Student: The binder covers a patch of loops, strands and helices on an ASCH domain-containing protein from candidate phyla bacteria.

The target sequence is MKTIYFTVGEPYKSLILQGKKTVEGRLCKGKFSELQVGDFLQFQDTGECLEIIALTHYPSFKAMLENEGLKHTLPGITEIDHGREVYYQFYTPEEEKTFGVLAISIRLKTT

The starting binder, an 84-residue minibinder, is SELRRALRSFERAFEELERELERSGGRLDRELVRRYVRRYFALADALSERLGEPFAFNPFVDFDDPRELRAAHQRFRREVMSQL

This is the structural model for those sequences.
Amino acid sequence: MKTIYFTVGEPYKSLILQGKKTVEGRLCKGKFSELQVGDFLQFQDTGECLEIIALTHYPSFKAMLENEGLKHTLPGITEIDHGREVYYQFYTPEEEKTFGVLAISIRLKTT
Amino acid sequence: SELRRALRSFERAFEELERELERSGGRLDRELVRRYVRRYFALADALSERLGEPFAFNPFVDFDDPRELRAAHQRFRREVMSQL
């Protein structure tokens, strides 16, 4: 089991901590391409630890949003096209094509 | 102003991190990254407050690759400067 440090900004960090956002989407590259179920993600800034309970690969953010659901990925967003635009503000379609998308199912590690 | 103070704190945190990167030959010090990340989001919050609406920034920025960190830093700094 390994711990990978990562960063999530608001409002998505708070949604994760509240248990509302249960799926984190990332390009499947670098450290994210090496994740395994049972690994941990830890917020670099505040230290909360998330258990990875499932990993699912998608060819696109659209496919992820359709299959995982907006309520789990981007709570508060009601349209798939809007959800895609959230990711495309920061990722390019070329990066998406090159690396693919990883849906990381998470739960807050309590203790 | 609060925004200008947050910007200065953010820039100082990056300078500290960059000096350590150069000293260590490219290794990111975890505590310096943690401090930088806190300043990054504090600045984004200050900007959102000034605008009266959420400032759009990449909430998925990965701060553990030095090239991506430098690029993200310069991009966000430019975005903040455009609002001053």

Tutor: Every structure and outcome here is computed, and none has been confirmed by experiment. Each mutant is compared with the parent, the best design so far. The starting binder has no reliable predicted position on the target.

Student: How does R30L/F57H/F63Q affect recognition of the target?

Tutor: Predicted recognition suffers. The binder loses a charge in helix 2 and two loop phenylalanines, but neither version docks convincingly, so contacts cannot explain the drop.

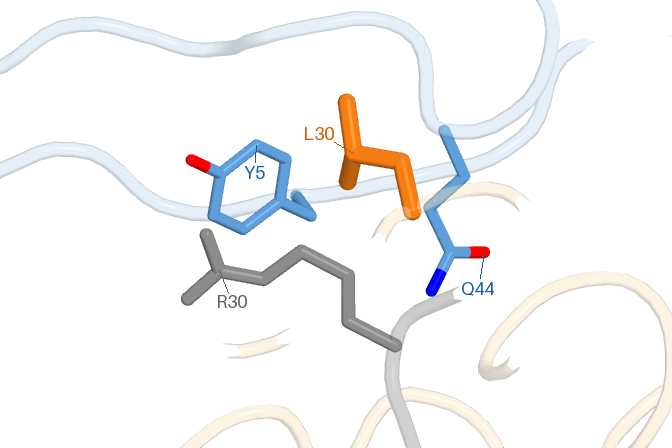
R30L near target Y5 and Q44, with the old side chain gray, the new one orange and target residues blue. Throughout, dashed lines are the polar contacts of just the one model drawn; a bond that most other predictions lack is treated as absent in the text.

Student: Would P59D/F63L make the binder better?

Tutor: Probably not; it is predicted to be worse. Aspartate frees the loop backbone from proline's ring and leucine replaces an aromatic, yet the placement stays uncertain.

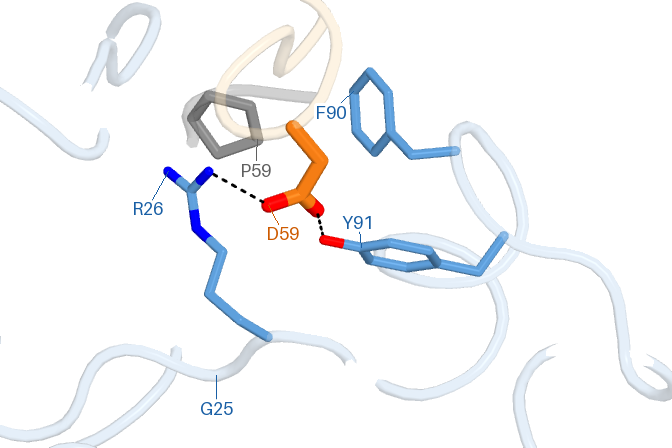
P59D near target R26, F90 and Y91, with the old binder laid onto the new pose.

Student: After V37K/P59T, does it bind more or less avidly?

Tutor: Less avidly, the prediction suggests. Helix 2 gains a long, charged side chain and the loop a small polar one, still without a trustworthy interface to interpret.

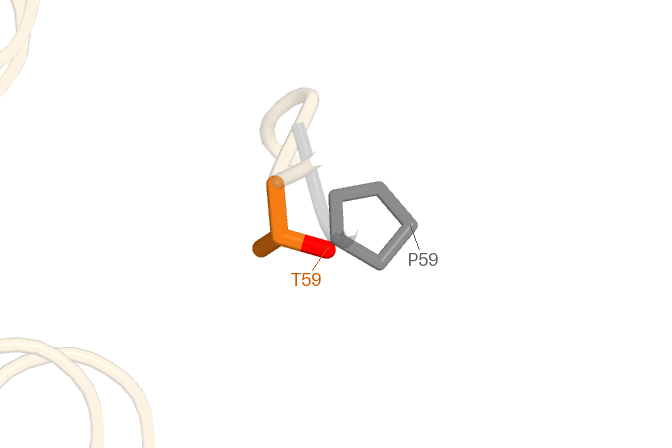
P59T, with the old binder laid onto the new pose and no target residue close enough to draw.

Student: Will F60Q let it engage the target more strongly?

Tutor: Yes, more strongly in the model. A defined pose emerges, with the loop's Q60 against target F32 and Y91, and hydrogen-bonded to Y91 and the backbone of target L27 and K29. An amide can serve those polar groups as phenylalanine cannot, which may explain the gain. This becomes the parent.

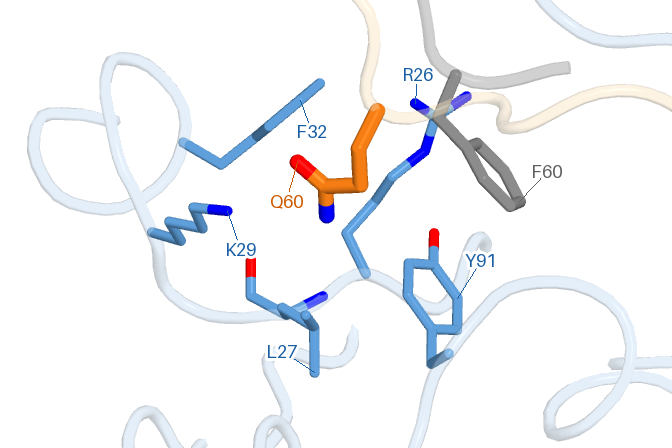
F60Q among target R26, L27, K29, F32 and Y91, with the old binder laid onto the new pose.

Student: What does N58Y/F63Y do to recognition?

Tutor: It suffers greatly, and the predicted pose dissolves. In the parent's loop, N58 grazes target F90 and Y91, while F63 rests on target T7. Either tyrosine might crowd its site.

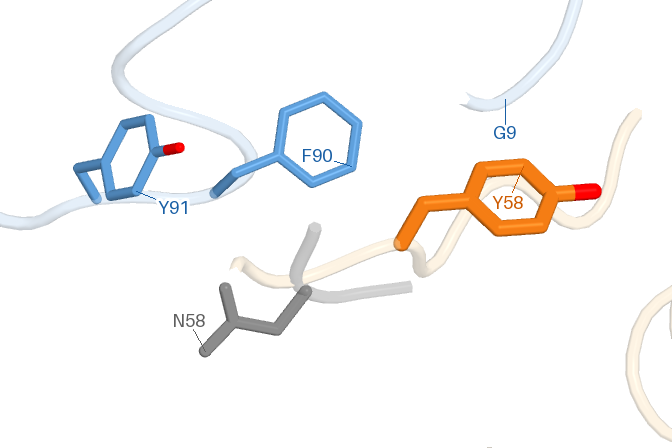
N58Y near target G9, F90 and Y91.

Student: Would F41L/F55V/A56F be an improvement?

Tutor: Probably, yes, by the prediction. In helix 2, L41 keeps the phenylalanine's contacts with target T7 and D45, and loop residue V55 now brushes target Q89. Where A56 only skimmed target F90, F56 nestles against it and Y12, plausibly filling an aromatic hollow. Binder V37 also reaches target T7, while binder F57 and N58 gain hydrogen bonds to target G9 and R26. All three substitutions carry forward and share the credit.

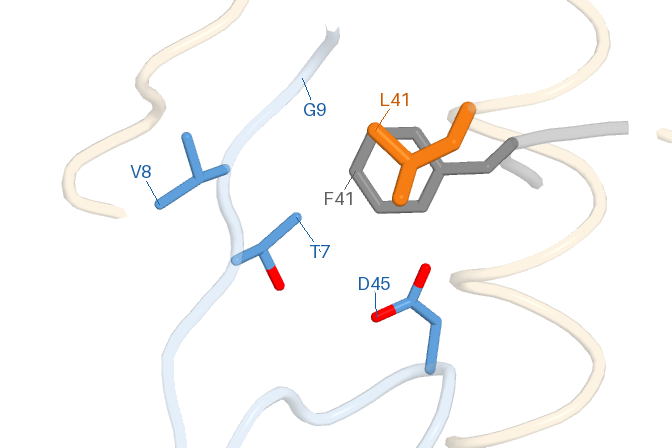
F41L beside target T7, V8, G9 and D45.

Student: Is binding more or less avid after V37P?

Tutor: Far less avid, as modelled. Binder V37 lies against target T7, Q44 and D45, and with proline no dependable pose remains. Proline lacks the backbone NH that a helix needs, so it probably distorts helix 2.

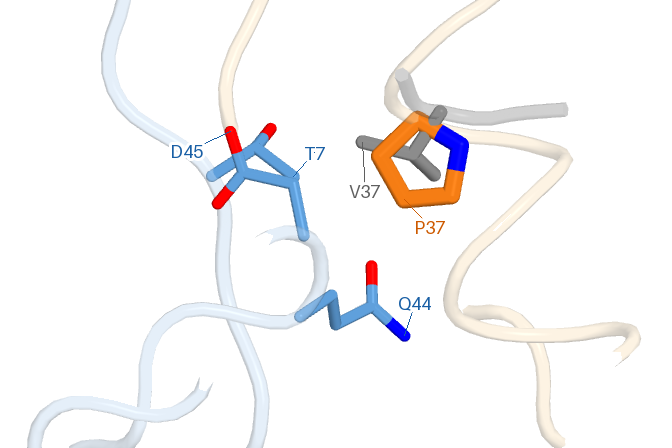
V37P near target T7, Q44 and D45.

Student: Will V37A/R39A/P59D/Q60G strengthen engagement?

Tutor: Yes, greatly, the model suggests. A37 still sits on target Q44 and D45, and position 39 makes no lasting contact either way. D59 trades proline's packing on target T7 for V8 and F90, keeps the backbone hydrogen bond to target R26, and adds one to the backbone of target G9, whose NH could suit a carboxylate. G60 gives up glutamine's hydrogen bonds, and those of binder F57 and N58 go too. Meanwhile binder R30, Y40 and F56 gain contacts with target Q44, T7 and E10, respectively. Glycine's flexibility may let the loop reseat around D59, though no substitution is isolated, and P59D was earlier part of a poorer mutant. This is the new parent.

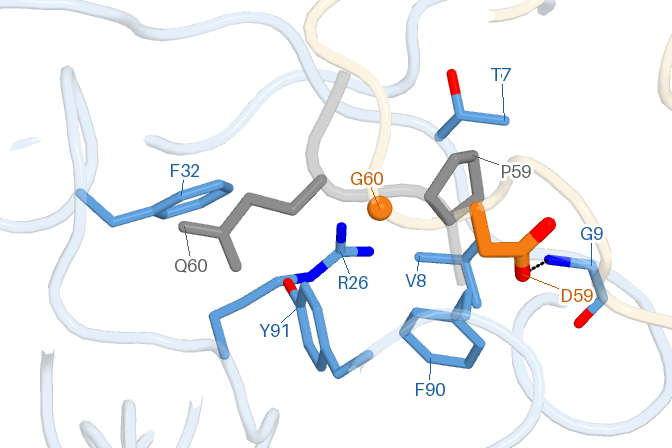
Q60G and P59D amid target T7, V8, G9, R26, F32, F90 and Y91.

Student: How is recognition affected by A37V/V55F/F56A/D59S?

Tutor: Predicted recognition falls sharply, with no settled pose. The parent's F56 lies among target G9, E10, Y12, V86, Q89 and F90, a space alanine could hardly fill. Serine also removes D59's carboxylate, and positions 37 and 55 grow, so the blame is unresolved.

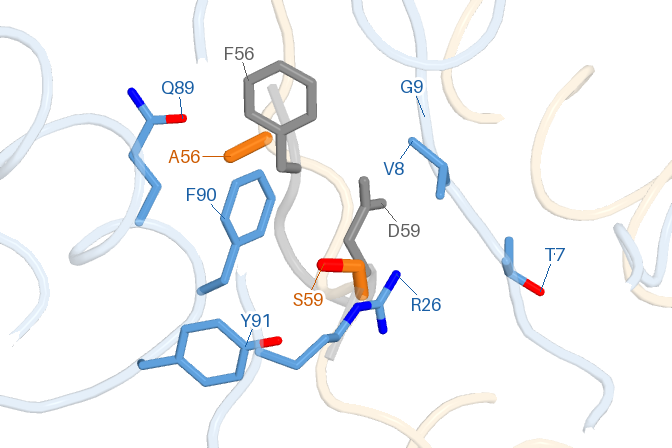
F56A and D59S near target G9, R26, Q89, F90 and Y91.

Student: Would R38A/N58A make it better?

Tutor: Probably not; it looks far worse in the prediction, although it still docks. R38 in helix 2 leans on target D45 and hydrogen-bonds to its backbone, whereas alanine scarcely reaches it. A58 gains a backbone hydrogen bond to target T7, which binder F63 now touches too, but binder Y40, P54 and F56 lose contacts with target T7, Q89 and E10. Arginine's reach and charge may help seat the helix.

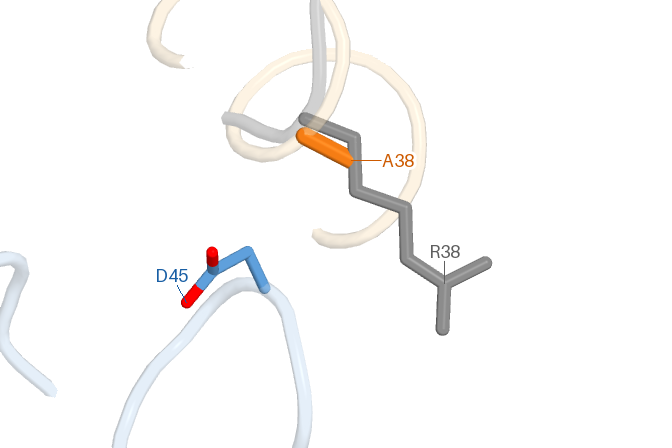
R38A beside target D45.

Student: After Y40F/F56A/D59E/D64K, does it bind more or less avidly?

Tutor: Much less avidly, it seems, as the model cannot place it reliably. Y40, on target T7, loses its hydroxyl, F56 loses its ring and D59 lengthens. Binder D64 forms a salt bridge with target K31, which lysine would be expected to repel. Any of these could contribute.

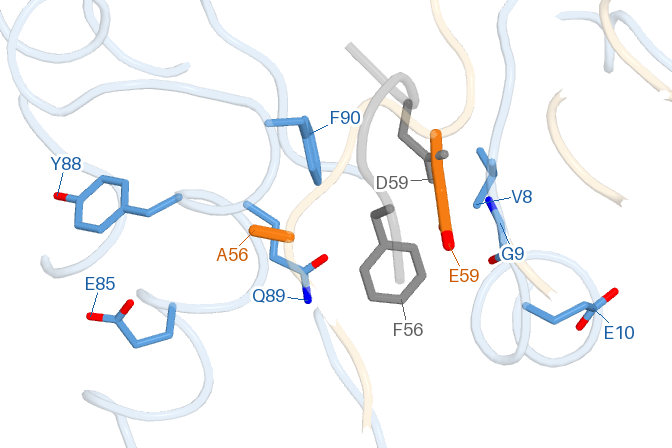
F56A and D59E near target V8, G9, E10, Q89 and F90, with the mutant laid onto the parent's pose.

Student: Will R38A/L43A let it engage more strongly?

Tutor: No, far less strongly in the prediction, and the docking turns uncertain. R38's hold on target D45 is removed again. Binder L43 has no regular target contact, though it may support helix 2 from within. The shared R38A makes the arginine look important without proving it.

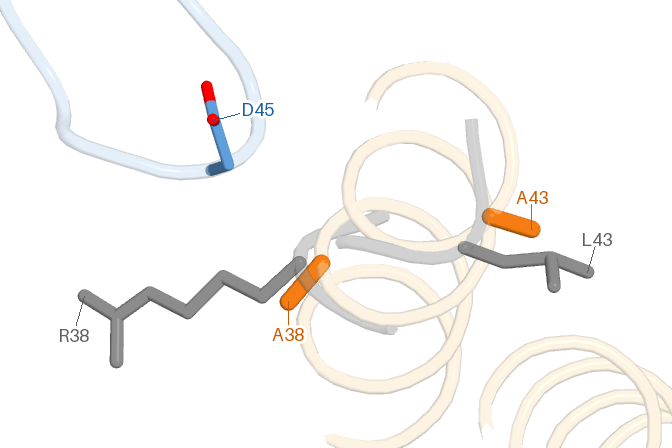
R38A and L43A, with target D45.

Student: Can you help me understand the effect of E11R/L28V on recognition?

Tutor: Predicted recognition improves. Neither position, in helix 1 and a binder loop, touches the target consistently before or after. Binder F63 now settles on target T7 and Q44, while binder R30 loses its hydrogen bond to Q44. The effect is presumably indirect, and the contacts do not really explain it. This mutant takes over as parent.

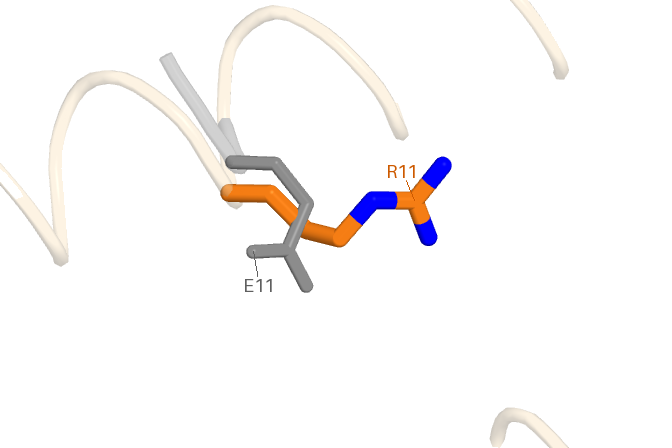
E11R, with no target residue close enough to draw.

Student: Would L41F/V55F/F56A/G60Y improve the binder?

Tutor: Probably not; it is predicted to be much worse, with no clear binding position. Rings replace L41, on target T7 and D45, and the lightly touching V55 and G60, while F56's ring leaves its hollow. Aromatic bulk elsewhere apparently does not compensate.

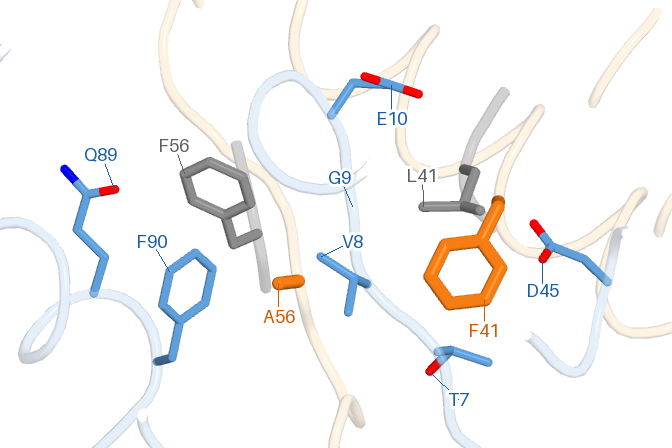
F56A and L41F near target T7, G9, E10, D45, Q89 and F90.

Student: Does D45E/F56L/D59M/D62E make binding more or less avid?

Tutor: Far less avid by the model, which finds no stable placement. Binder D45 only grazes target E10, but binder D62 makes a salt bridge with target K31 that a longer acid might shift. Leucine lacks F56's flat face, and methionine cannot reproduce D59's side-chain hydrogen bond to target G9.

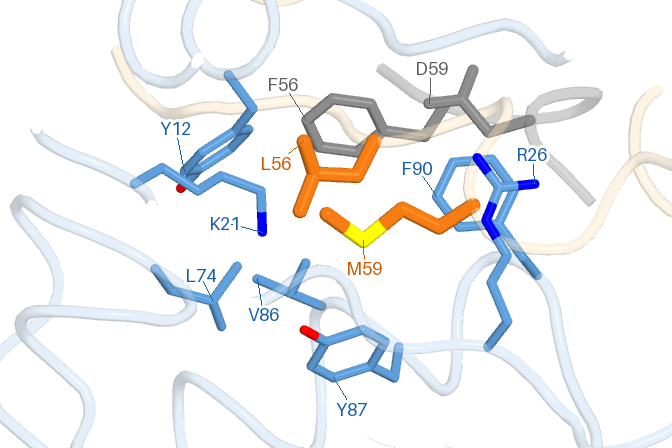
F56L and D59M near target Y12, R26, V86 and F90.

Student: Will L41F/F56L/D59F/F63P give stronger engagement?

Tutor: No, much weaker is predicted, without a credible pose. Positions 56 and 59 again lose their ring and carboxylate, L41 grows, and proline removes F63's ring from target T7 and Q44. Hydrophobicity alone seems insufficient for this loop.

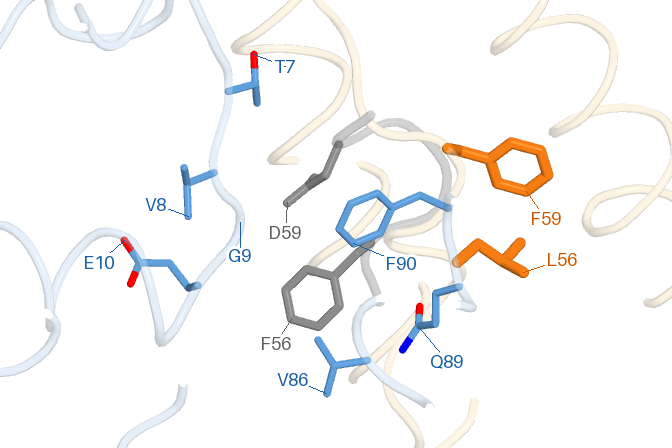
F56L and D59F near target V8, G9, V86 and F90, with the mutant laid onto the parent's pose.

Student: How does recognition respond to A37H/P54L/G60M/D62I?

Tutor: It suffers badly in the model, and the interface becomes undefined. Binder P54 rests on target P11, with a backbone hydrogen bond to target Q89, and leucine may loosen that stretch of loop. Isoleucine cannot keep D62's salt bridge, and positions 37 and 60 both gain bulk.

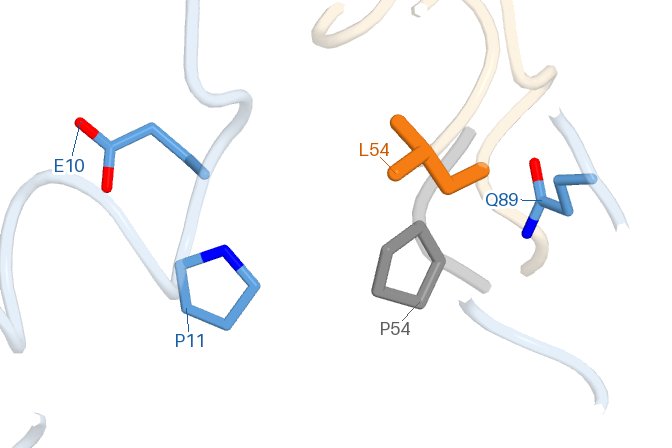
P54L near target E10, P11 and Q89, with the mutant laid onto the parent's pose.

Student: Would R30S/V33I make a better binder?

Tutor: Probably not; the prediction is far worse and the pose doubtful. In helix 2, R30 lies on target Y5 and V33 on target Q44. Serine is probably too short to reach the tyrosine, and isoleucine may overfill a snug contact.

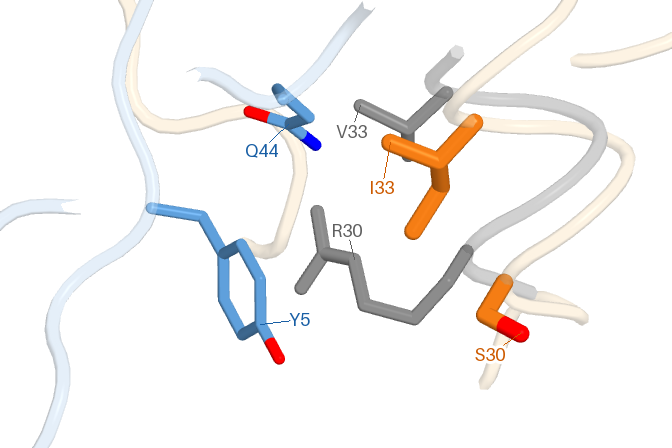
V33I and R30S near target Y5 and Q44.

Student: After R38I/V55A/G60A, is binding more or less avid?

Tutor: Much less avid, the model suggests, with no firm docking. Isoleucine removes R38's charge beside target D45, and alanine shortens V55 near target Q89. G60 makes only faint contact with target R26, F90 and Y91, but alanine could restrict a backbone turn there. These causes cannot be separated.

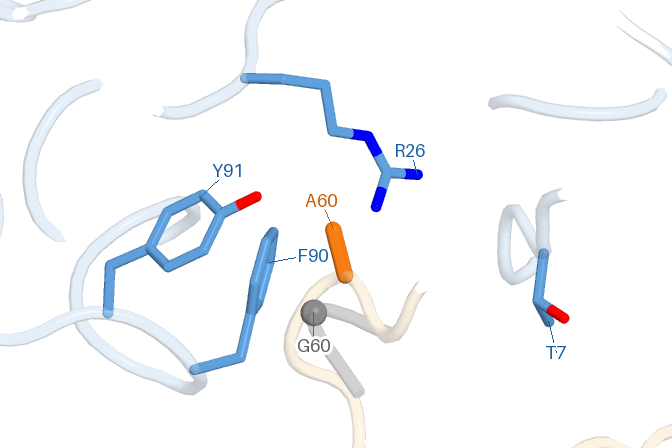
G60A near target T7, R26, F90 and Y91, with the mutant laid onto the parent's pose.

Student: Which design comes out best overall?

Tutor: The one carrying E11R/L28V/V37A/R39A/F41L/F55V/A56F/P59D/F60G. It is predicted to be far better than the start, with a confidently modelled interface.

Its sequence is SELRRALRSFRRAFEELERELERSGGRVDRELVRRYARAYLALADALSERLGEPVFFNDGVDFDDPRELRAAHQRFRREVMSQL

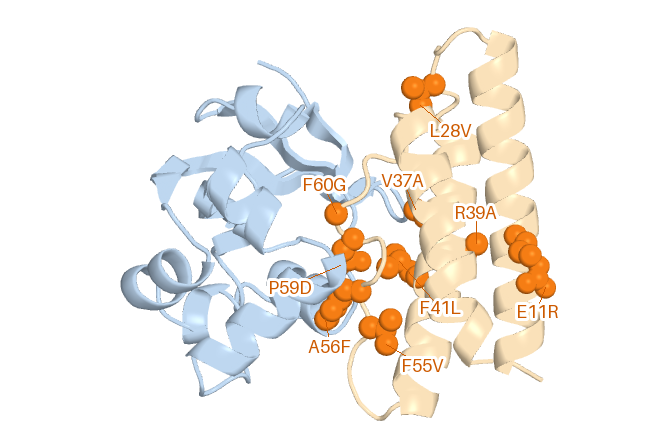
The final complex, with the target pale blue, the binder pale orange and side chains that differ from the start as orange spheres.

Student: So what does this target want from a binder?

Tutor: The predictions favor a helix and a loop working together. In the binder's loop, they favor phenylalanine at 56 against target Y12, V86 and F90, aspartate at 59 for the backbone of target G9, and glycine beside it at 60. P54 on target P11, F63 on target T7 and Q44, and acids at 62 and 64 near target K31 extend the interface.

Along helix 2, they favor compact side chains at 33 and 37 against target Q44, and Y40 and L41 over target T7. Arginine suits position 30 on target Y5, and positions 34 and 38 on target D45.

They disfavor proline at 37, and combinations that shrink F56, replace D59 or R38, or strip the acids facing target K31. Most substitutions come in groups, so these single-position preferences remain inferences.